Side-chain replacements in a minibinder designed against a HicB-like antitoxin

The starting design was a 77-residue helical minibinder, modelled with two helices and their connecting loop lying against a HicB-like antitoxin domain-containing protein from Lactobacillaceae. All structures and binding effects described here were computed, not measured, and may be mistaken.

Target sequence: MKKNILMYPTIFEEITDESGHYYVVSSPNIPGMHTDGATMQEAVEYAVDAIATMLDGEQYPQPDDPTAWTLQANQQVVYVSVDMDAWQAEKMRMRKLQTVRRTITIPEYLNDQAKALKINVSRVATEALERVLNTAK

Starting design: MSEKIRKVIILVLKIPEPNPDKAKSVAKDLLEIGRKDGISPQKVYDDYKFAYENAPKKRKFAKLFLPTLKKLAEELQ

Predicted complex (target, then binder):
Amino acid sequence: MKKNILMYPTIFEEITDESGHYYVVSSPNIPGMHTDGATMQEAVEYAVDAIATMLDGEQYPQPDDPTAWTLQANQQVVYVSVDMDAWQAEKMRMRKLQTVRRTITIPEYLNDQAKALKINVSRVATEALERVLNTAK
Amino acid sequence: MSEKIRKVIILVLKIPEPNPDKAKSVAKDLLEIGRKDGISPQKVYDDYKFAYENAPKKRKFAKLFLPTLKKLAEELQ
């Protein structure tokens, strides 16, 4: 767990335009890492996800020295800490919550009765599949 | 598709706010990653277009990014 805690300097650019007030995030340390957020807190949270996404399965680069970076007036350096193990665990959890739409055919009388009783067919099907898959082990 | 390019594309598809200057900056970064990995600008564009067309949600930034990347990729060829 703690062995995969990383920290990288990033550039937060503060913008006010027609979309309102928000922060754009990038880092010369991690080329291609880009995100934004409406608040500093949200931008940091998205930056954690963006950094982890870029580095997942990679050799981790050494953190740069951001004092060597040239900043514009609306830019600041923010150090973002990333727990890679926690991020990977959450990614797996979210994958298990993802759903797909699938068309099934069921007898009309069951469909009619399910509608009349306001039965959540998707939940019933999910529970039944989970039971069958666990028993098939 | 290059793993770094795939990752940048994943992030682009998540960006909520359309910002043309940001789209240009991100497109330049993506094309430079492609150049360093020996991937042509056209291939980079084709990979993004495929991912965009198959994304479950077509965010405004991702839509803006498509012509932005196309134009910059063409300028490099």

On the binder's first helix, K7, V8 and L11 gathered around target M54, while K7 and K14 formed salt bridges with target E58 and D49, respectively. In the loop, I15, P16 and N19 met target H34, D36 and Y22, in that order. On the second helix, K22 reached target V24, T35 and D36, and both V26 and D29 touched target H34. Each candidate carried one replacement in the binder and was compared with the working design, the best one up to that point.

1. I10L weakened the modelled interaction. I10, on the first helix, had only grazed target T53, and leucine kept no consistent contact with the target. Moving the side-chain branch may have altered the local fit, but so marginal a contact did not clearly explain the result. The starting design remained the working design.

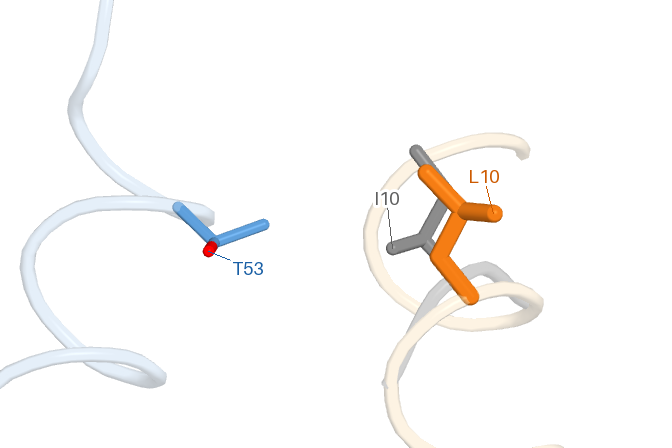
I10L beside target T53, with the old side chain in gray, the new one in orange and target residues in blue. The close-ups each come from a single predicted structure, whose polar contacts are dashed; the description keeps to bonds found in a majority of the models.

2. With D29N, the modelled interaction became much weaker. D29, on the second helix, had been hydrogen-bonded to target H34, and the candidate could not be placed reliably on the target. Asparagine is close to aspartate in size and can still form hydrogen bonds, which suggested that the negatively charged carboxylate mattered beside the histidine. D29 was kept.

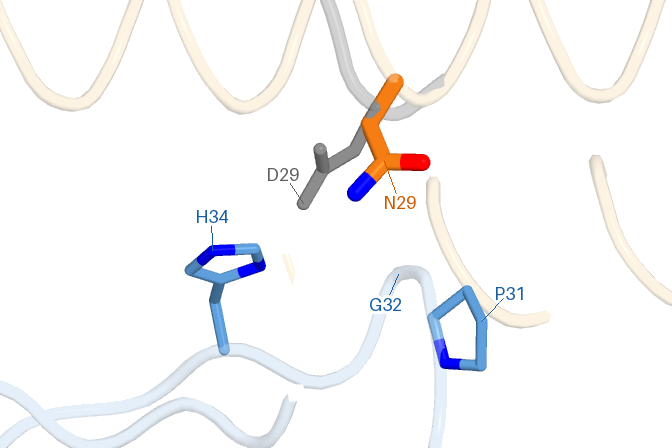
D29N with target P31, G32 and H34.

3. L11M greatly weakened the modelled interaction. L11 had sat in the middle of the first helix's contact face, among target M33, A50, T53 and M54; with methionine, no dependable binding arrangement emerged. Both residues are hydrophobic, so the patch probably needed leucine's particular branched shape, which a longer, more flexible chain did not reproduce. The replacement was dropped.

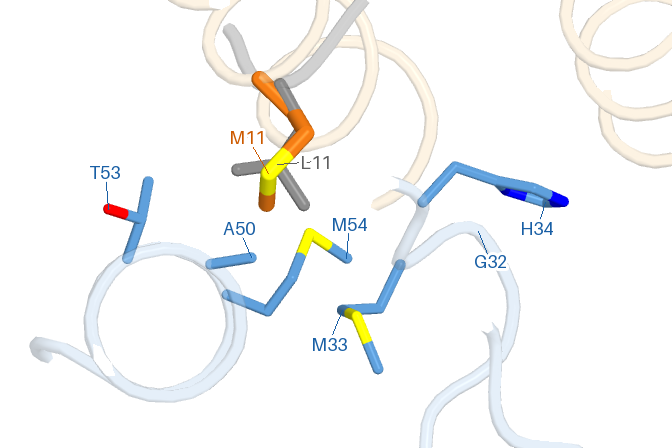
L11M among target M33, A50, T53 and M54.

4. I15L gave a weaker modelled interaction. In the loop, isoleucine had rested against target H34, and leucine touched both H34 and T35. Binder K4, E17 and K22 also gained contacts, with target E58, S19 and H34 respectively, but binder D29 lost its hydrogen bond to H34. The changed branching may have disturbed the fit around the histidine, and the added contacts apparently did not compensate. I15 stayed.

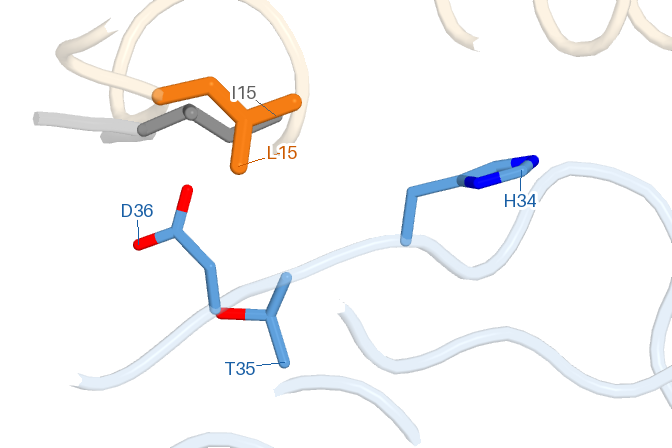
I15L alongside target H34, T35 and D36.

5. K7M left the modelled interaction far weaker. This first-helix lysine had laid its hydrocarbon portion against target T53 and M54, hydrogen-bonded to the backbone of target M54 and D56, and paired with target E58. The candidate's position on the target was uncertain. Methionine offers a similar greasy stalk without the charged tip, so the polar contacts were the likely loss. K7 was retained.

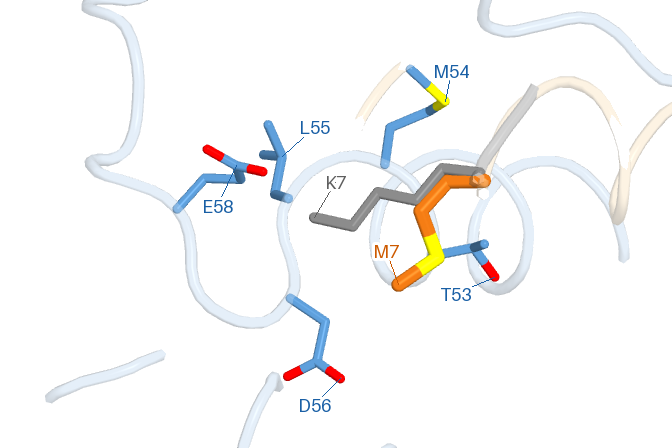
K7M near target T53, M54, D56 and E58, with the variant laid onto the earlier design's pose.

6. For K14N, the modelled interaction weakened sharply. K14, near the end of the first helix, had formed a salt bridge with target D49. Asparagine is shorter and neutral, so it could not supply that charge pairing, and this may be why no reliable complex was predicted. The working design was unchanged.

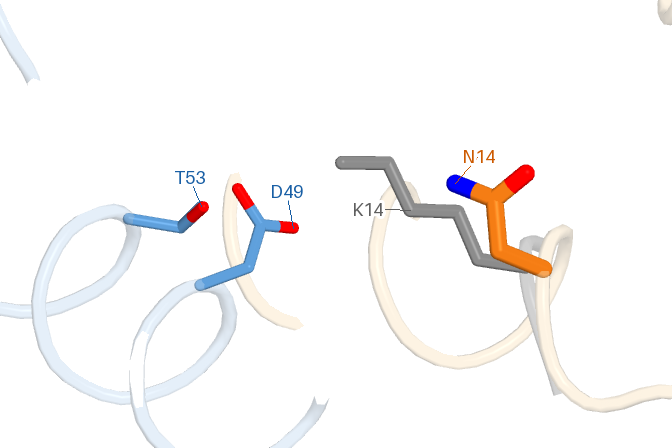
K14N with target D49 and T53.

7. K14H also made the modelled interaction much weaker. Where lysine had reached target D49, histidine gave no trustworthy placement of the binder. Its ring is mostly uncharged at neutral pH and has less reach than lysine, probably making it a poor partner for the aspartate. It was not adopted.

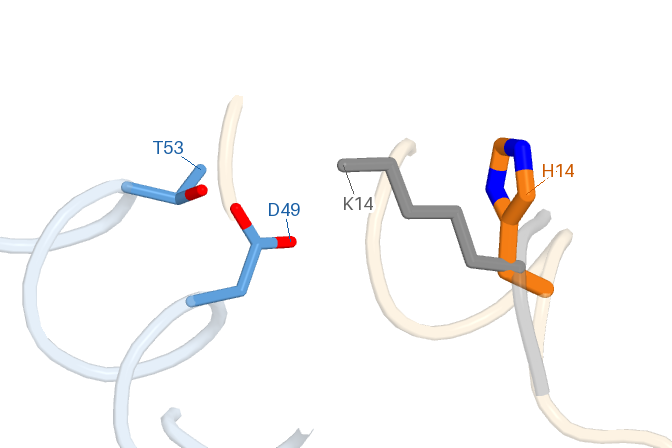
K14H with target D49 and T53.

8. D29L produced a far weaker modelled interaction. Leucine's side chain could not make the hydrogen bond that aspartate had made to target H34, and the binder's placement was again unresolved. Since neither a polar nor a nonpolar neutral residue had served here, the carboxylate seemed more important than simply filling the space. D29 remained.

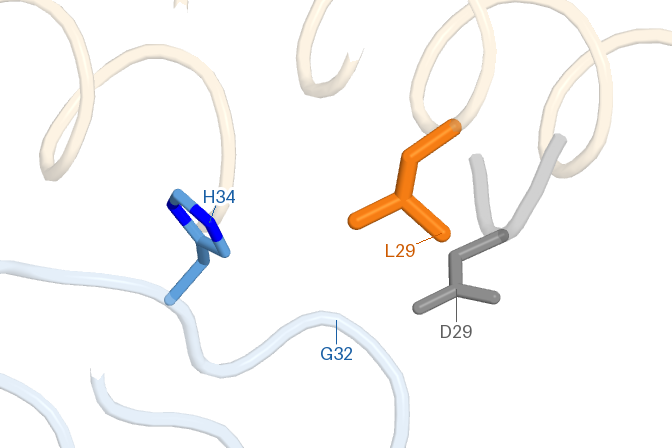
D29L near target G32 and H34.

9. With K14E, the modelled interaction was greatly weakened. The replacement exchanged the salt-bridge partner of target D49 for a residue expected to repel it, and no credible arrangement was found. Together with asparagine and histidine, this pointed to a need for a long, positively charged side chain at this position. The starting design was still the working design.

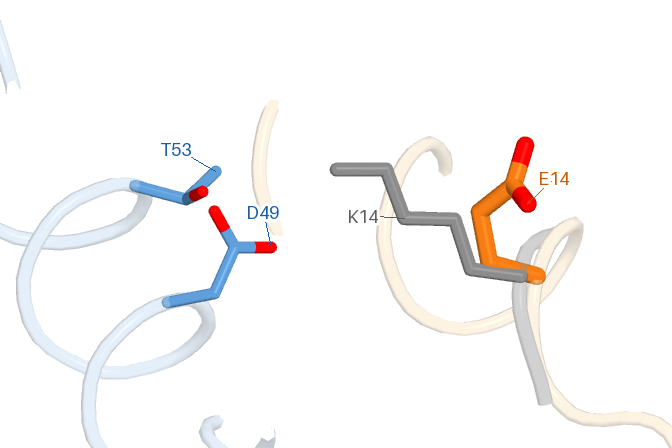
K14E with target D49 and T53.

10. S25A strengthened the modelled interaction. S25, on the second helix, had only brushed target H34, and alanine made no persistent contact with the target, so the contacts did not account for the gain. Alanine favors helices more than serine does and may have steadied the segment carrying binder K22, V26 and D29. This candidate became the working design.

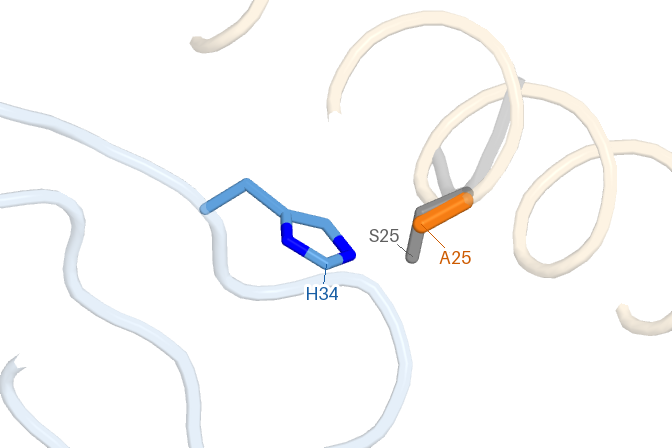
S25A beside target H34.

11. The modelled interaction grew stronger with E17P. In the working design, this loop glutamate had touched and hydrogen-bonded to target S19; proline had no lasting contact of its own. Its neighbors rearranged, with binder I15 moving from target H34 to Y46 and binder P18 settling against target Y22 and V24. Binder P16 lost its packing against target D36, and binder D29 its hydrogen bond to H34. Proline restricts the backbone, and it may have favored a loop shape that brought nonpolar side chains onto the tyrosines. The working design now carried E17P/S25A.

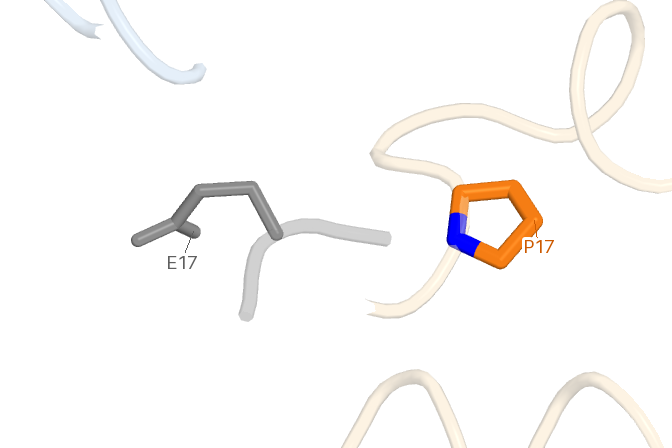
E17P with the old binder laid onto the new pose, and no target residue close enough to be drawn.

12. V26I made the modelled interaction far weaker. Isoleucine lay against target H34 from the second helix, as valine had, and binder D29 regained its hydrogen bond to that histidine. However, the loop lost the contacts of I15 with target Y46 and of P18 with target Y22 and V24. The extra carbon may have been enough to shift the binder and lift the loop away. V26 was kept.

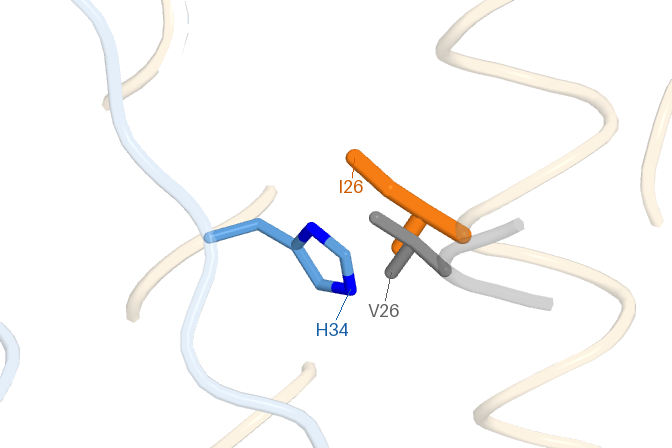
V26I against target H34.

13. K49L left the modelled interaction essentially unchanged. Binder position 49 lay on the third helix, where neither lysine nor leucine made regular contact with the target. Exchanging a charge for a hydrophobic group away from the interface thus offered no evident benefit, and the replacement was not carried forward.

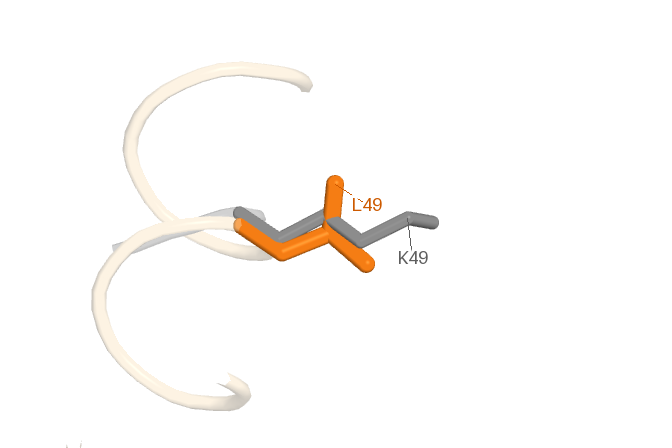
K49L, with no target residue close enough to be drawn.

14. A much weaker modelled interaction followed from L11V. Leucine had contacted target A50, T53 and M54, whereas the shorter valine reached A50 and T53 but missed M54. Binder K7 lost its contact with target T53, while binder I10 gained one. Binder D29 also left target G32 and hydrogen-bonded to H34. Valine probably underfilled the patch; taken with the methionine result, this suggested that both length and branching mattered. L11 stayed.

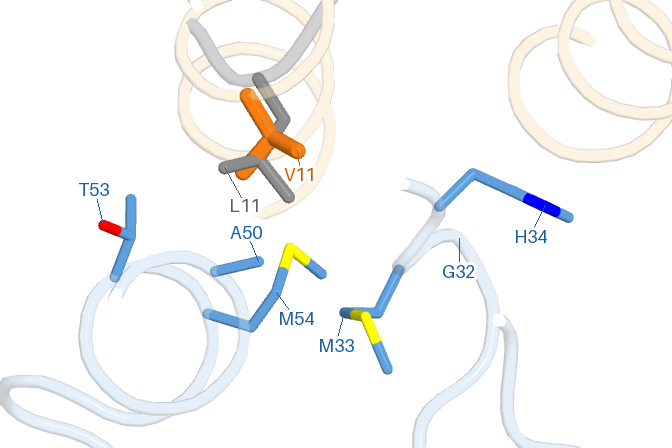
L11V among target A50, T53 and M54.

15. E3H made no appreciable difference to the modelled interaction. Near the start of the first helix, glutamate and histidine alike only skimmed target E58. Removing a negative charge near that glutamate might have been expected to help, but the position was probably too peripheral to matter. The working design kept E3.

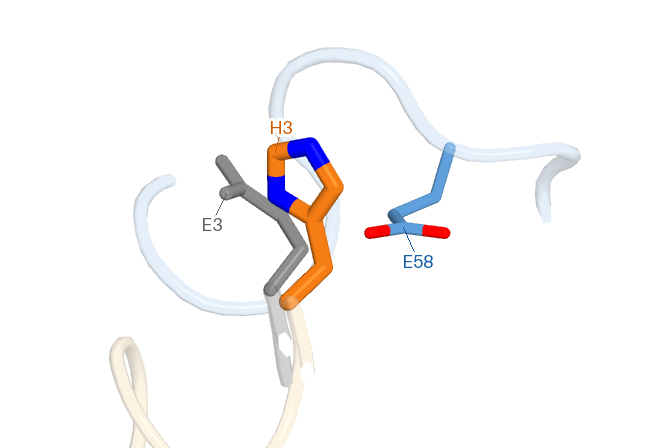
E3H near target E58.

16. P18L weakened the modelled interaction considerably. The loop proline had nestled against target Y22, V24 and D36. Leucine lost V24, kept Y22 and D36, extended to target G37 and A38, and hydrogen-bonded to Y22 through its own backbone. Binder L11, N19 and D29 gained contacts with target M33, Y22 and H34, respectively, while D29 lost its bond to the backbone of target G32. The wider contact did not explain the decline; losing proline's restraint on the loop may have outweighed it. P18 was retained.

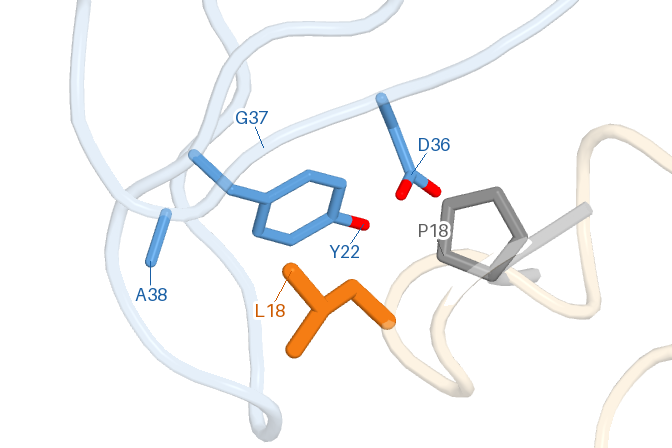
P18L near target Y22, D36, G37 and A38, with the old binder laid onto the new pose.

17. P16K gave a stronger modelled interaction. P16 had made only glancing contact with target D36, whereas K16 hydrogen-bonded to it through the binder backbone. Binder P17 came to rest against target Y22 and D36, and binder D29 recovered its bond to target H34. The contacts of binder I15 with target Y46 and of binder P18 with target Y22 and V24 were lost. Lysine has the backbone NH that proline lacks, which may have allowed this new seating. Its charge could also suit the aspartate, although no salt bridge was seen. The replacement was carried forward.

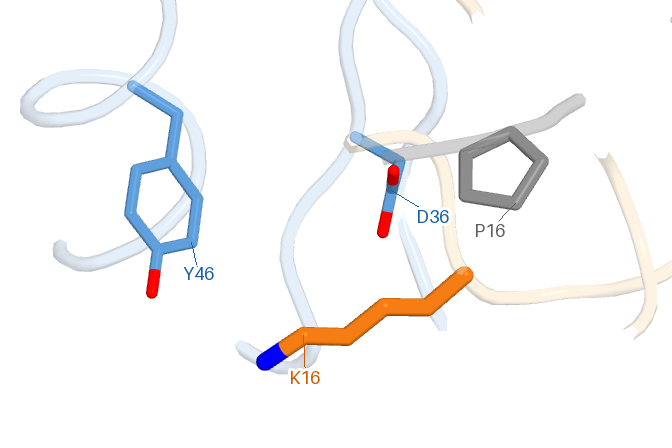
P16K with target D36 and Y46, with the old binder laid onto the new pose.

The best design overall carried P16K/E17P/S25A. Its modelled interaction was much stronger than that of the starting design, and its interface was predicted with confidence.

Final design: MSEKIRKVIILVLKIKPPNPDKAKAVAKDLLEIGRKDGISPQKVYDDYKFAYENAPKKRKFAKLFLPTLKKLAEELQ

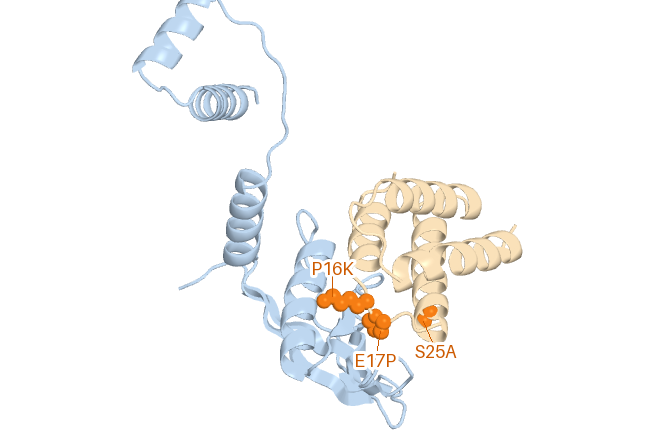
The whole final complex, with the target in pale blue, the binder in pale orange and the side chains that differ from the start as orange spheres.

For this target, the predictions favored a first helix with leucine at position 11, fitted against target A50, T53 and M54 and flanked by two lysines. K7 engaged target E58 and the nearby backbone, while K14 paired with target D49 despite lying close to the like-charged target K91. Around target H34, they favored isoleucine at binder position 15, the compact valine at 26 and aspartate at 29, with alanine preferred to serine at 25. In the loop, the preferred sequence was K16, P17 and P18, which offered a backbone hydrogen bond to target D36 and a proline ring to target Y22. Binder V8, N19, K22 and I33 completed the interface but were not varied.

The predictions argued against removing the charge at binder positions 7, 14 or 29, giving up the proline at 18, or making even the conservative hydrophobic swaps tried at 10, 11, 15 and 26. Additional contacts alone were a poor guide. The favored changes lay at the edge of the interface and appeared to act through the backbone, leaving the central hydrophobic and charged side chains in place.